Scientist: How does a nanobody grip a surface where greasy side chains lie among charged ones, covering the first without leaving the second short of partners? The target is a polymerase nucleotidyl transferase domain-containing protein from Chloroflexota.

Target sequence: MIGLLSGPGGGMKPCDNITAYQVLVDALAGHFGERLKMVILFGSQSRGEARPDSDHDIFVVIEGLPQDPLARQRAVMAPLLPELLRLPARLSVIAKTPGELLGNLTPLVIDICTDGISLYGQAYFETLPAKVMQALREADLQRRRLAGAWMWMFPILPKKEWSVTWEGYRERG

Starting nanobody: QVQLQESGGGLVQPGGSLRLSCAASGSISSFDSLGWYRQPPGKQREWVATIDSYGGPSYADSVKGRFAISRDNAKNTVYLQMNDLKPEDTAVYYCNAFALLRESWGQGTQVTVSS

Colleague: The site spans helices, strands and loops, so the chemistry has to match patch by patch. Every structure and binding effect we discuss is a computed prediction, with no measurement behind it. Numbering runs sequentially along each chain, without an antibody scheme.

Scientist: What comes of S to R at position 53, in CDR2, with A to S at position 99, in CDR3?

Colleague: The modelled interface improves. S53 has no lasting contact, whereas the long, positive arginine forms salt bridges with the target's D55 and D57 and a hydrogen bond to its S92. Either residue at position 99 bonds to the target's Q73 through the backbone. Arginine looks the likelier cause, though the substitutions arrive together. Both enter the baseline, the best design so far.

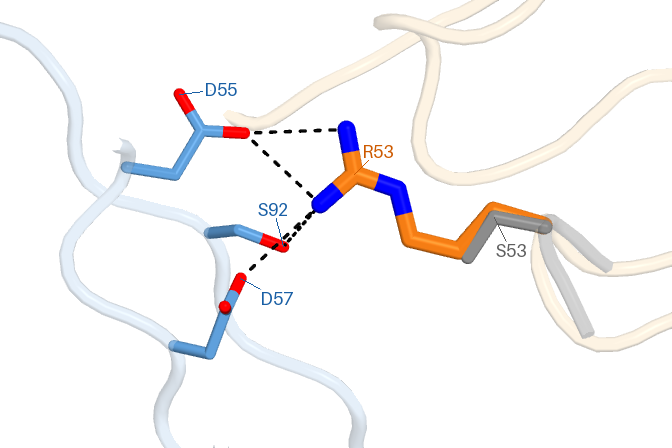
S to R at position 53 beside target D55, D57 and S92, with the old side chain gray, the new one orange and target residues blue. Each close-up shows one of several predicted models, with close polar atoms joined by dashes; the text follows the consensus of the predictions, so the two can differ.

Scientist: And R to I at position 53, with L to R at position 100 in CDR3?

Colleague: The predicted effect is negative. Isoleucine cannot pair with the target's aspartates, and the binder's D32 also loses its hydrogen bond to target S92. R100 still lies against the target's M77 and L91, but brings a charge to a nonpolar patch. Either substitution could be costly.

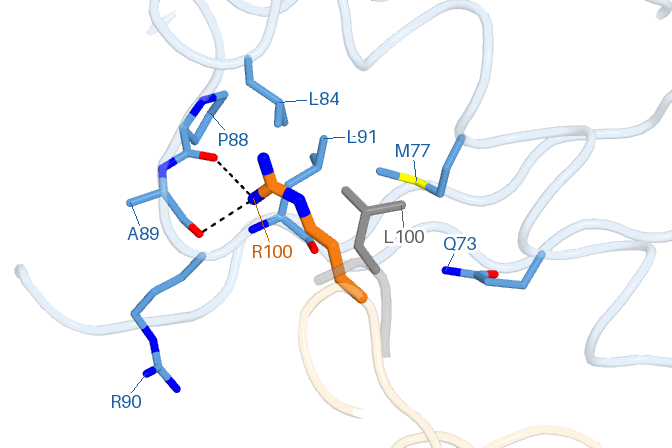
L to R at position 100, with target M77, L84 and L91.

Scientist: What about F to W at position 98 and S to W at position 99, both in CDR3?

Colleague: The modelled interface deteriorates. F98 rests against the target's helical P69, L70 and Q73, and W98 misses the proline. W99 loses the backbone bond to Q73, while the binder's L100 trades target M77 for R90. Two bulky rings may displace the loop.

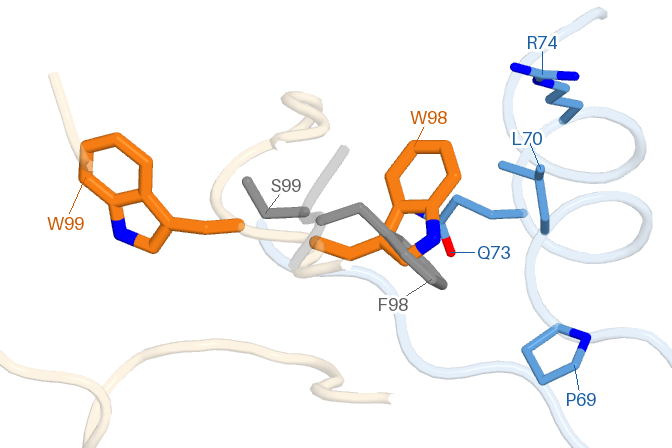
F to W at position 98 and S to W at position 99, with target P69, L70, Q73 and R74.

Scientist: Take N to K at position 96, also in CDR3, with F to M at position 98.

Colleague: The predicted effect is strongly negative. In the baseline, N96 grazes the target's L70 and F98 covers it. This variant has no reliable binding position, so there are no new contacts to explain the result.

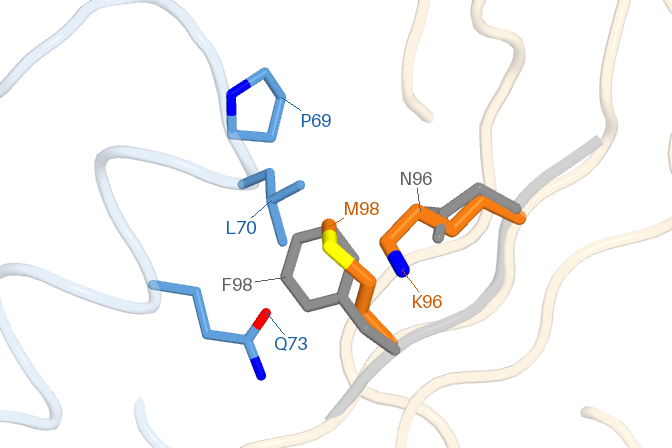
N to K at position 96 and F to M at position 98, with target P69, L70 and Q73.

Scientist: And F to N at position 98 alone?

Colleague: The modelled interface deteriorates sharply, again without a trustworthy pose. This time a single substitution is responsible. I infer that a small polar amide cannot replace the ring's nonpolar cover over the target's P69 and L70.

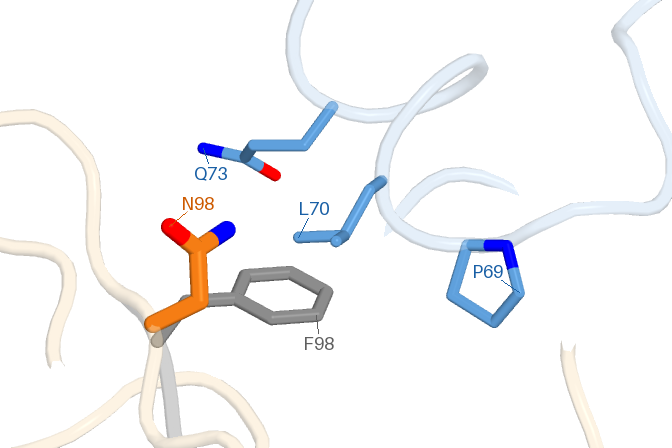
F to N at position 98, with target P69, L70 and Q73.

Scientist: How does T to Q at position 50, in CDR2, fare?

Colleague: It has a positive predicted effect. Threonine and glutamine both touch the target's P69, so the contacts don't explain the gain, although the longer side chain might fit more snugly. Q50 joins the baseline.

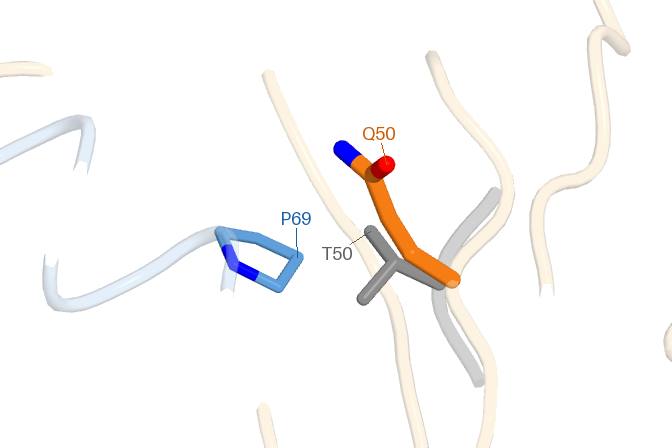
T to Q at position 50, with target P69.

Scientist: Suppose we combine Q to T at position 50 with R to S at position 53.

Colleague: Then the modelled interface deteriorates. T50 still meets the target's P69, but S53 gives up the bonds to target D55, D57 and S92. The binder's Y54 slips off target I94, and a new contact between binder L100 and target V93 evidently doesn't compensate.

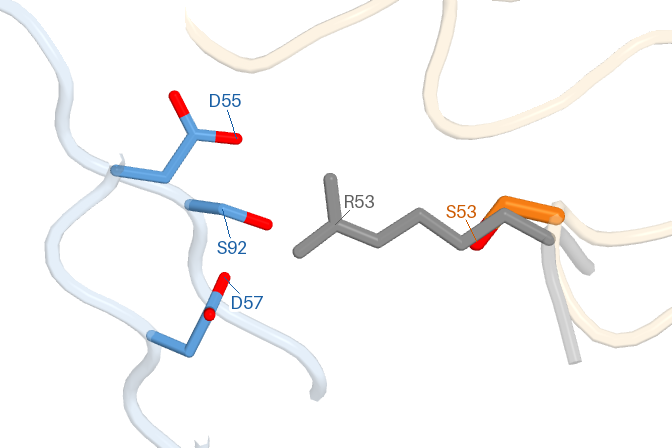
R to S at position 53, with target D55, D57 and S92.

Scientist: What if R to S at position 53 comes with E to G at position 103, in CDR3?

Colleague: The predicted effect is heavily negative, and the binder's placement becomes uncertain. These substitutions remove charge pairs in separate places: R53 with the target's aspartates, and E103 with its R74. Glycine may also loosen the loop.

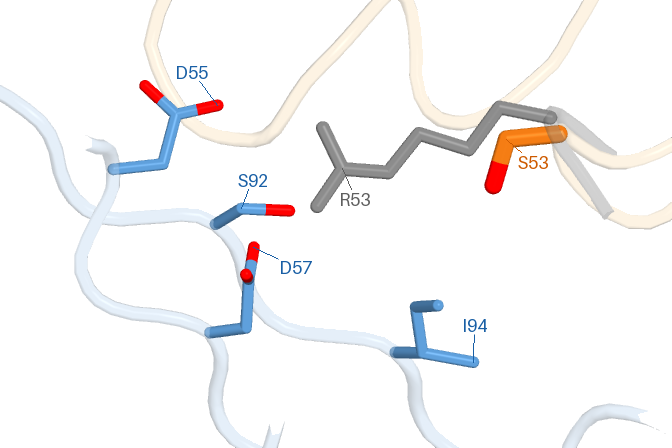
R to S at position 53, with target D55, D57, S92 and I94.

Scientist: Consider F to M at position 98 with L to F at position 101, in CDR3.

Colleague: The modelled interface is essentially unchanged, so the baseline stays. M98 keeps the ring's partners. L101 reaches only the target's L84, while F101 adds its M77, L80 and L81, and the binder's L100 picks up target V76. Extra contacts need not bring a net gain. Methionine's being tolerated here casts suspicion on K96 in the earlier pairing, unless F101 is masking a loss.

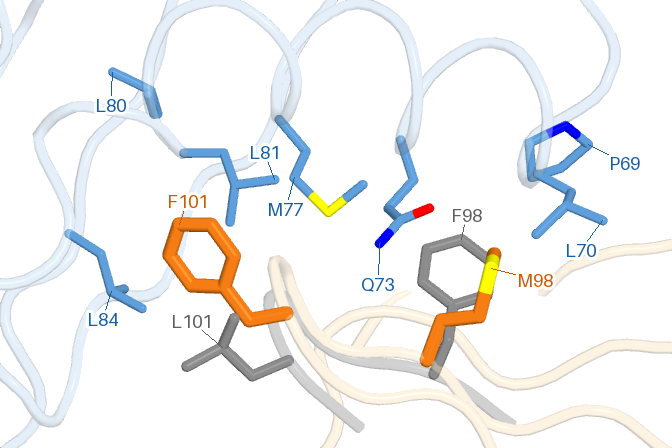
F to M at position 98 and L to F at position 101, with target P69, L70, Q73, M77, L80, L81 and L84.

Scientist: And F to Y at position 98 with S to T at position 99?

Colleague: That pair has a negative predicted effect. Y98 keeps the ring contacts and adds a hydrogen bond to the backbone of target P69, but T99 only brushes target Q73, losing the backbone bond. Burying a hydroxyl or branching position 99 could outweigh the new bond.

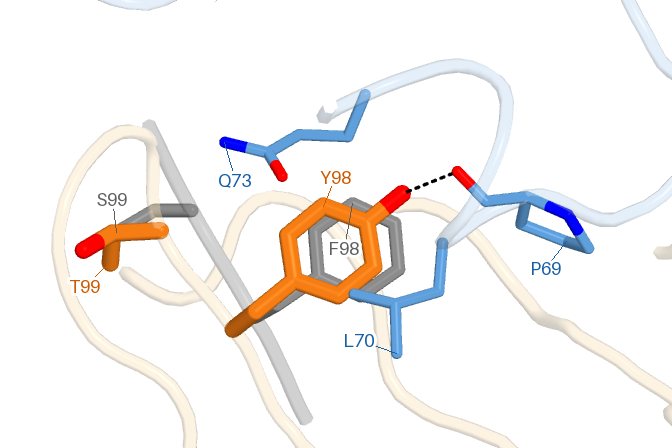
F to Y at position 98 and S to T at position 99, with target P69, L70 and Q73.

Scientist: What happens with P to I at position 57, in CDR2, and L to Y at position 100?

Colleague: The modelled interface improves. Y100 keeps leucine's contacts with the target's M77 and L91 and extends to its L84, though a backbone bond to Q73 goes. A broad ring plausibly suits this nonpolar patch. Neither residue at binder position 57 holds the target, but replacing proline could relax CDR2, where Y54 gains a hydrogen bond to the target's D57. I can't divide the credit, and both substitutions carry forward.

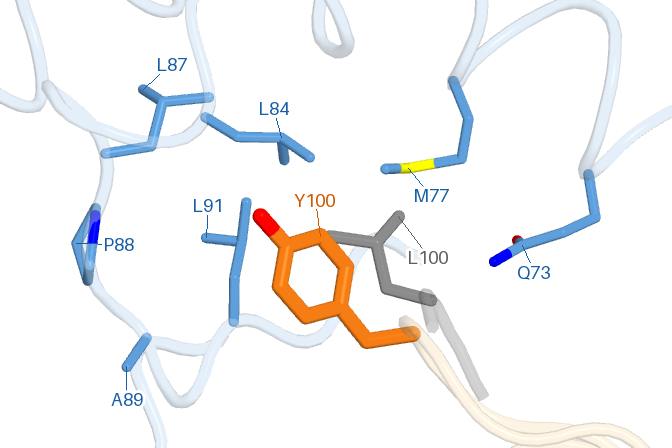
L to Y at position 100, with target Q73, M77, L84 and L91.

Scientist: How about R to N at position 53 with F to Q at position 98?

Colleague: The predicted effect is negative, by a wide margin. Neutral N53 loses the salt bridges, and Q98 keeps the target's L70 and Q73 but leaves P69. The binder's Y54 also loses its bond to target D57, and its E103 leaves target L70. Y100 gains a backbone bond to Q73, apparently a poor return for weakening both loops' grip.

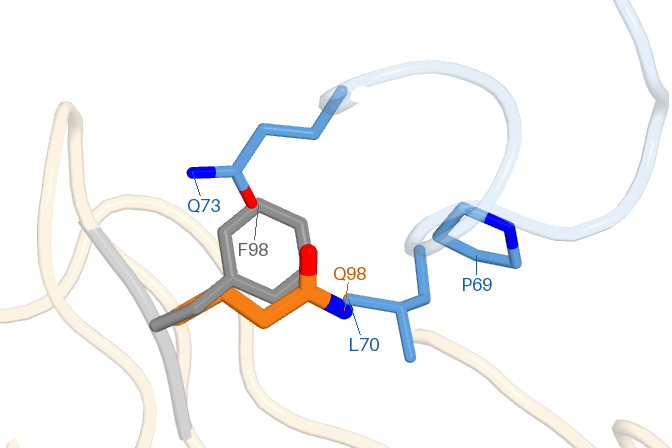
F to Q at position 98, with target P69, L70 and Q73.

Scientist: And F to R at position 98 with E to L at position 103?

Colleague: Here the modelled interface deteriorates. R98 keeps phenylalanine's partners and hydrogen-bonds to the target's Q73, as does the backbone of binder Y100. L103 still touches target L70 but cannot form the salt bridge to R74. That loss, or a charge against the nonpolar part of the helix, may explain it.

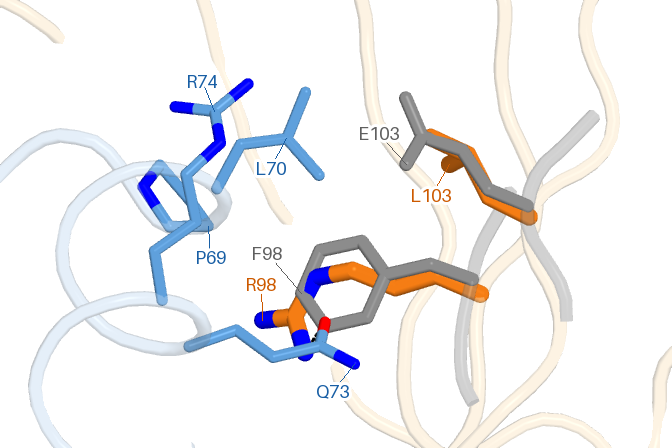
F to R at position 98 and E to L at position 103, with target P69, L70, Q73 and R74.

Scientist: What follows from Y to E at position 54, in CDR2, and N to T at position 96?

Colleague: A negative predicted effect. Y54 nestles against the target's F42, I94 and L108 while bonding to D57. Glutamate retains only L108, and its charge may be unwelcome near the aspartate. T96 loses a faint contact with target L70, and the binder's F98 leaves Q73.

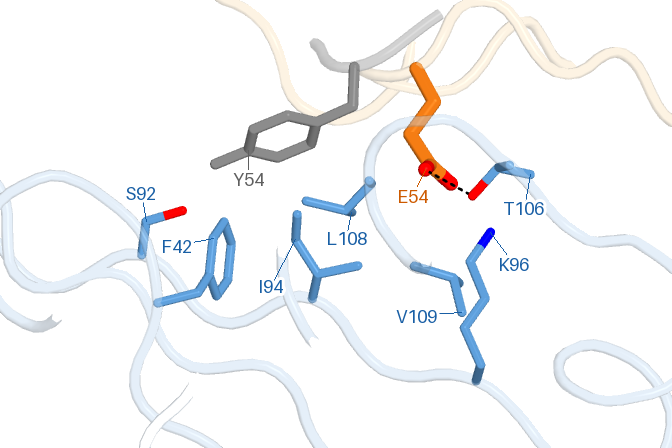
Y to E at position 54, with target F42, I94 and L108.

Scientist: And the opposite charge, Y to K at position 54, by itself?

Colleague: The modelled interface deteriorates with that too. Lysine reaches the target's F42 and L108 but loses I94 and the bond to D57. With both charges, the likely problem is the absence of a ring that supplies nonpolar surface and positions a hydroxyl.

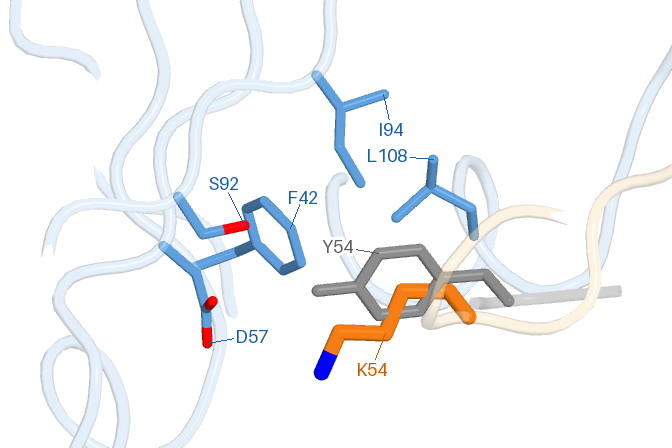
Y to K at position 54, with target F42, D57, I94 and L108.

Scientist: What about F to Y at position 98 with E to R at position 103?

Colleague: The predicted effect is negative. Y98 again adds a bond to the backbone of target P69, and the binder's Y100 gains target A89. R103 stays against target L70, but the salt bridge is gone and a positive charge now sits near R74. Repulsion is plausible, though tyrosine may share the cost.

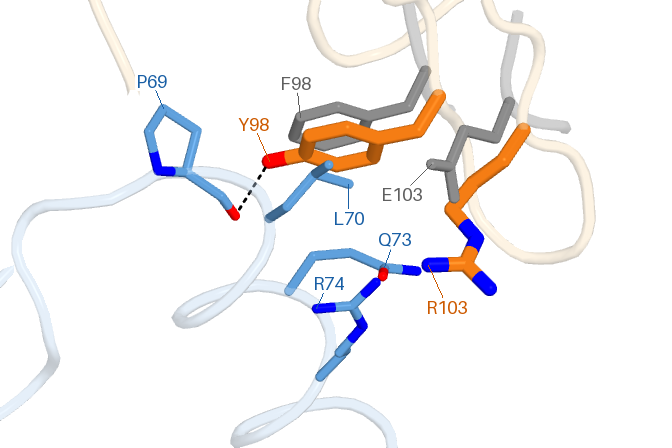
F to Y at position 98 and E to R at position 103, with target P69, L70, Q73 and R74.

Scientist: And D to S at position 32, in CDR1, with Y to H at position 100?

Colleague: The modelled interface deteriorates greatly. The shorter S32 loses aspartate's hydrogen bond to the target's S92. H100, smaller and more polar than tyrosine, keeps target L91 but abandons M77 and L84, gaining R90 and a backbone bond to Q73. The binder's L101 also reaches target L81. The lost bond and the lost nonpolar cover could both matter.

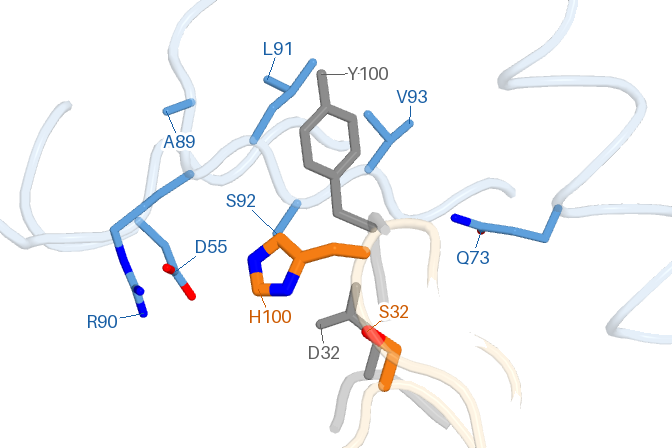
D to S at position 32 and Y to H at position 100, with target Q73, R90, L91 and S92.

Scientist: Which design comes out best overall?

Colleague: The one carrying Q50, R53, I57, S99 and Y100. Its modelled interface is far better than the starting one, though confidence in that structure is only moderate.

Final nanobody: QVQLQESGGGLVQPGGSLRLSCAASGSISSFDSLGWYRQPPGKQREWVAQIDRYGGISYADSVKGRFAISRDNAKNTVYLQMNDLKPEDTAVYYCNAFSYLRESWGQGTQVTVSS

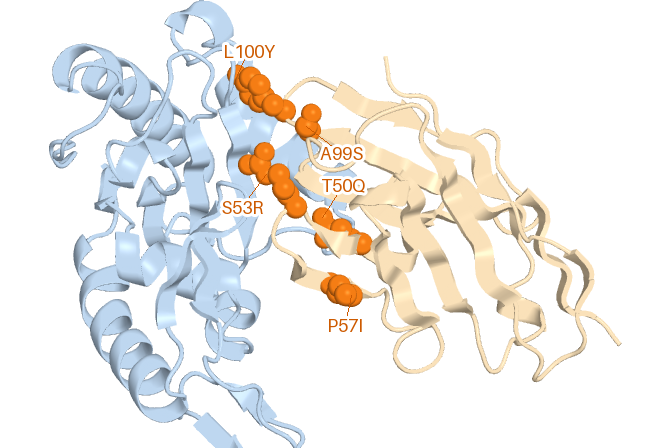
The whole final complex, with the target pale blue, the binder pale orange and side chains that differ from the start as orange spheres.

Scientist: So what does this target want from a binder?

Colleague: The predictions favor nonpolar cover flanked by matched charges. Phenylalanine at binder position 98 covers the target's P69 and L70, with methionine a possible alternative. Tyrosine suits position 100, against target M77, L84 and L91, and position 54, against target F42, I94 and L108. Glutamine is preferred to threonine at position 50. The binder's framework Y37, W47 and W105, never varied, hold the target's stretch from Q67 to L70.

Among polar contacts, the predictions favor binder R53 facing target D55 and D57, E103 facing target R74, and D32 bonding to target S92. The binder's D52, also never varied, pairs with target K96.

They argue against breaking those charge pairs, putting polar residues at position 98 or charges at position 54, and crowding position 99, though much of that evidence comes from paired substitutions. An added hydrogen bond does not by itself make a better modelled interface.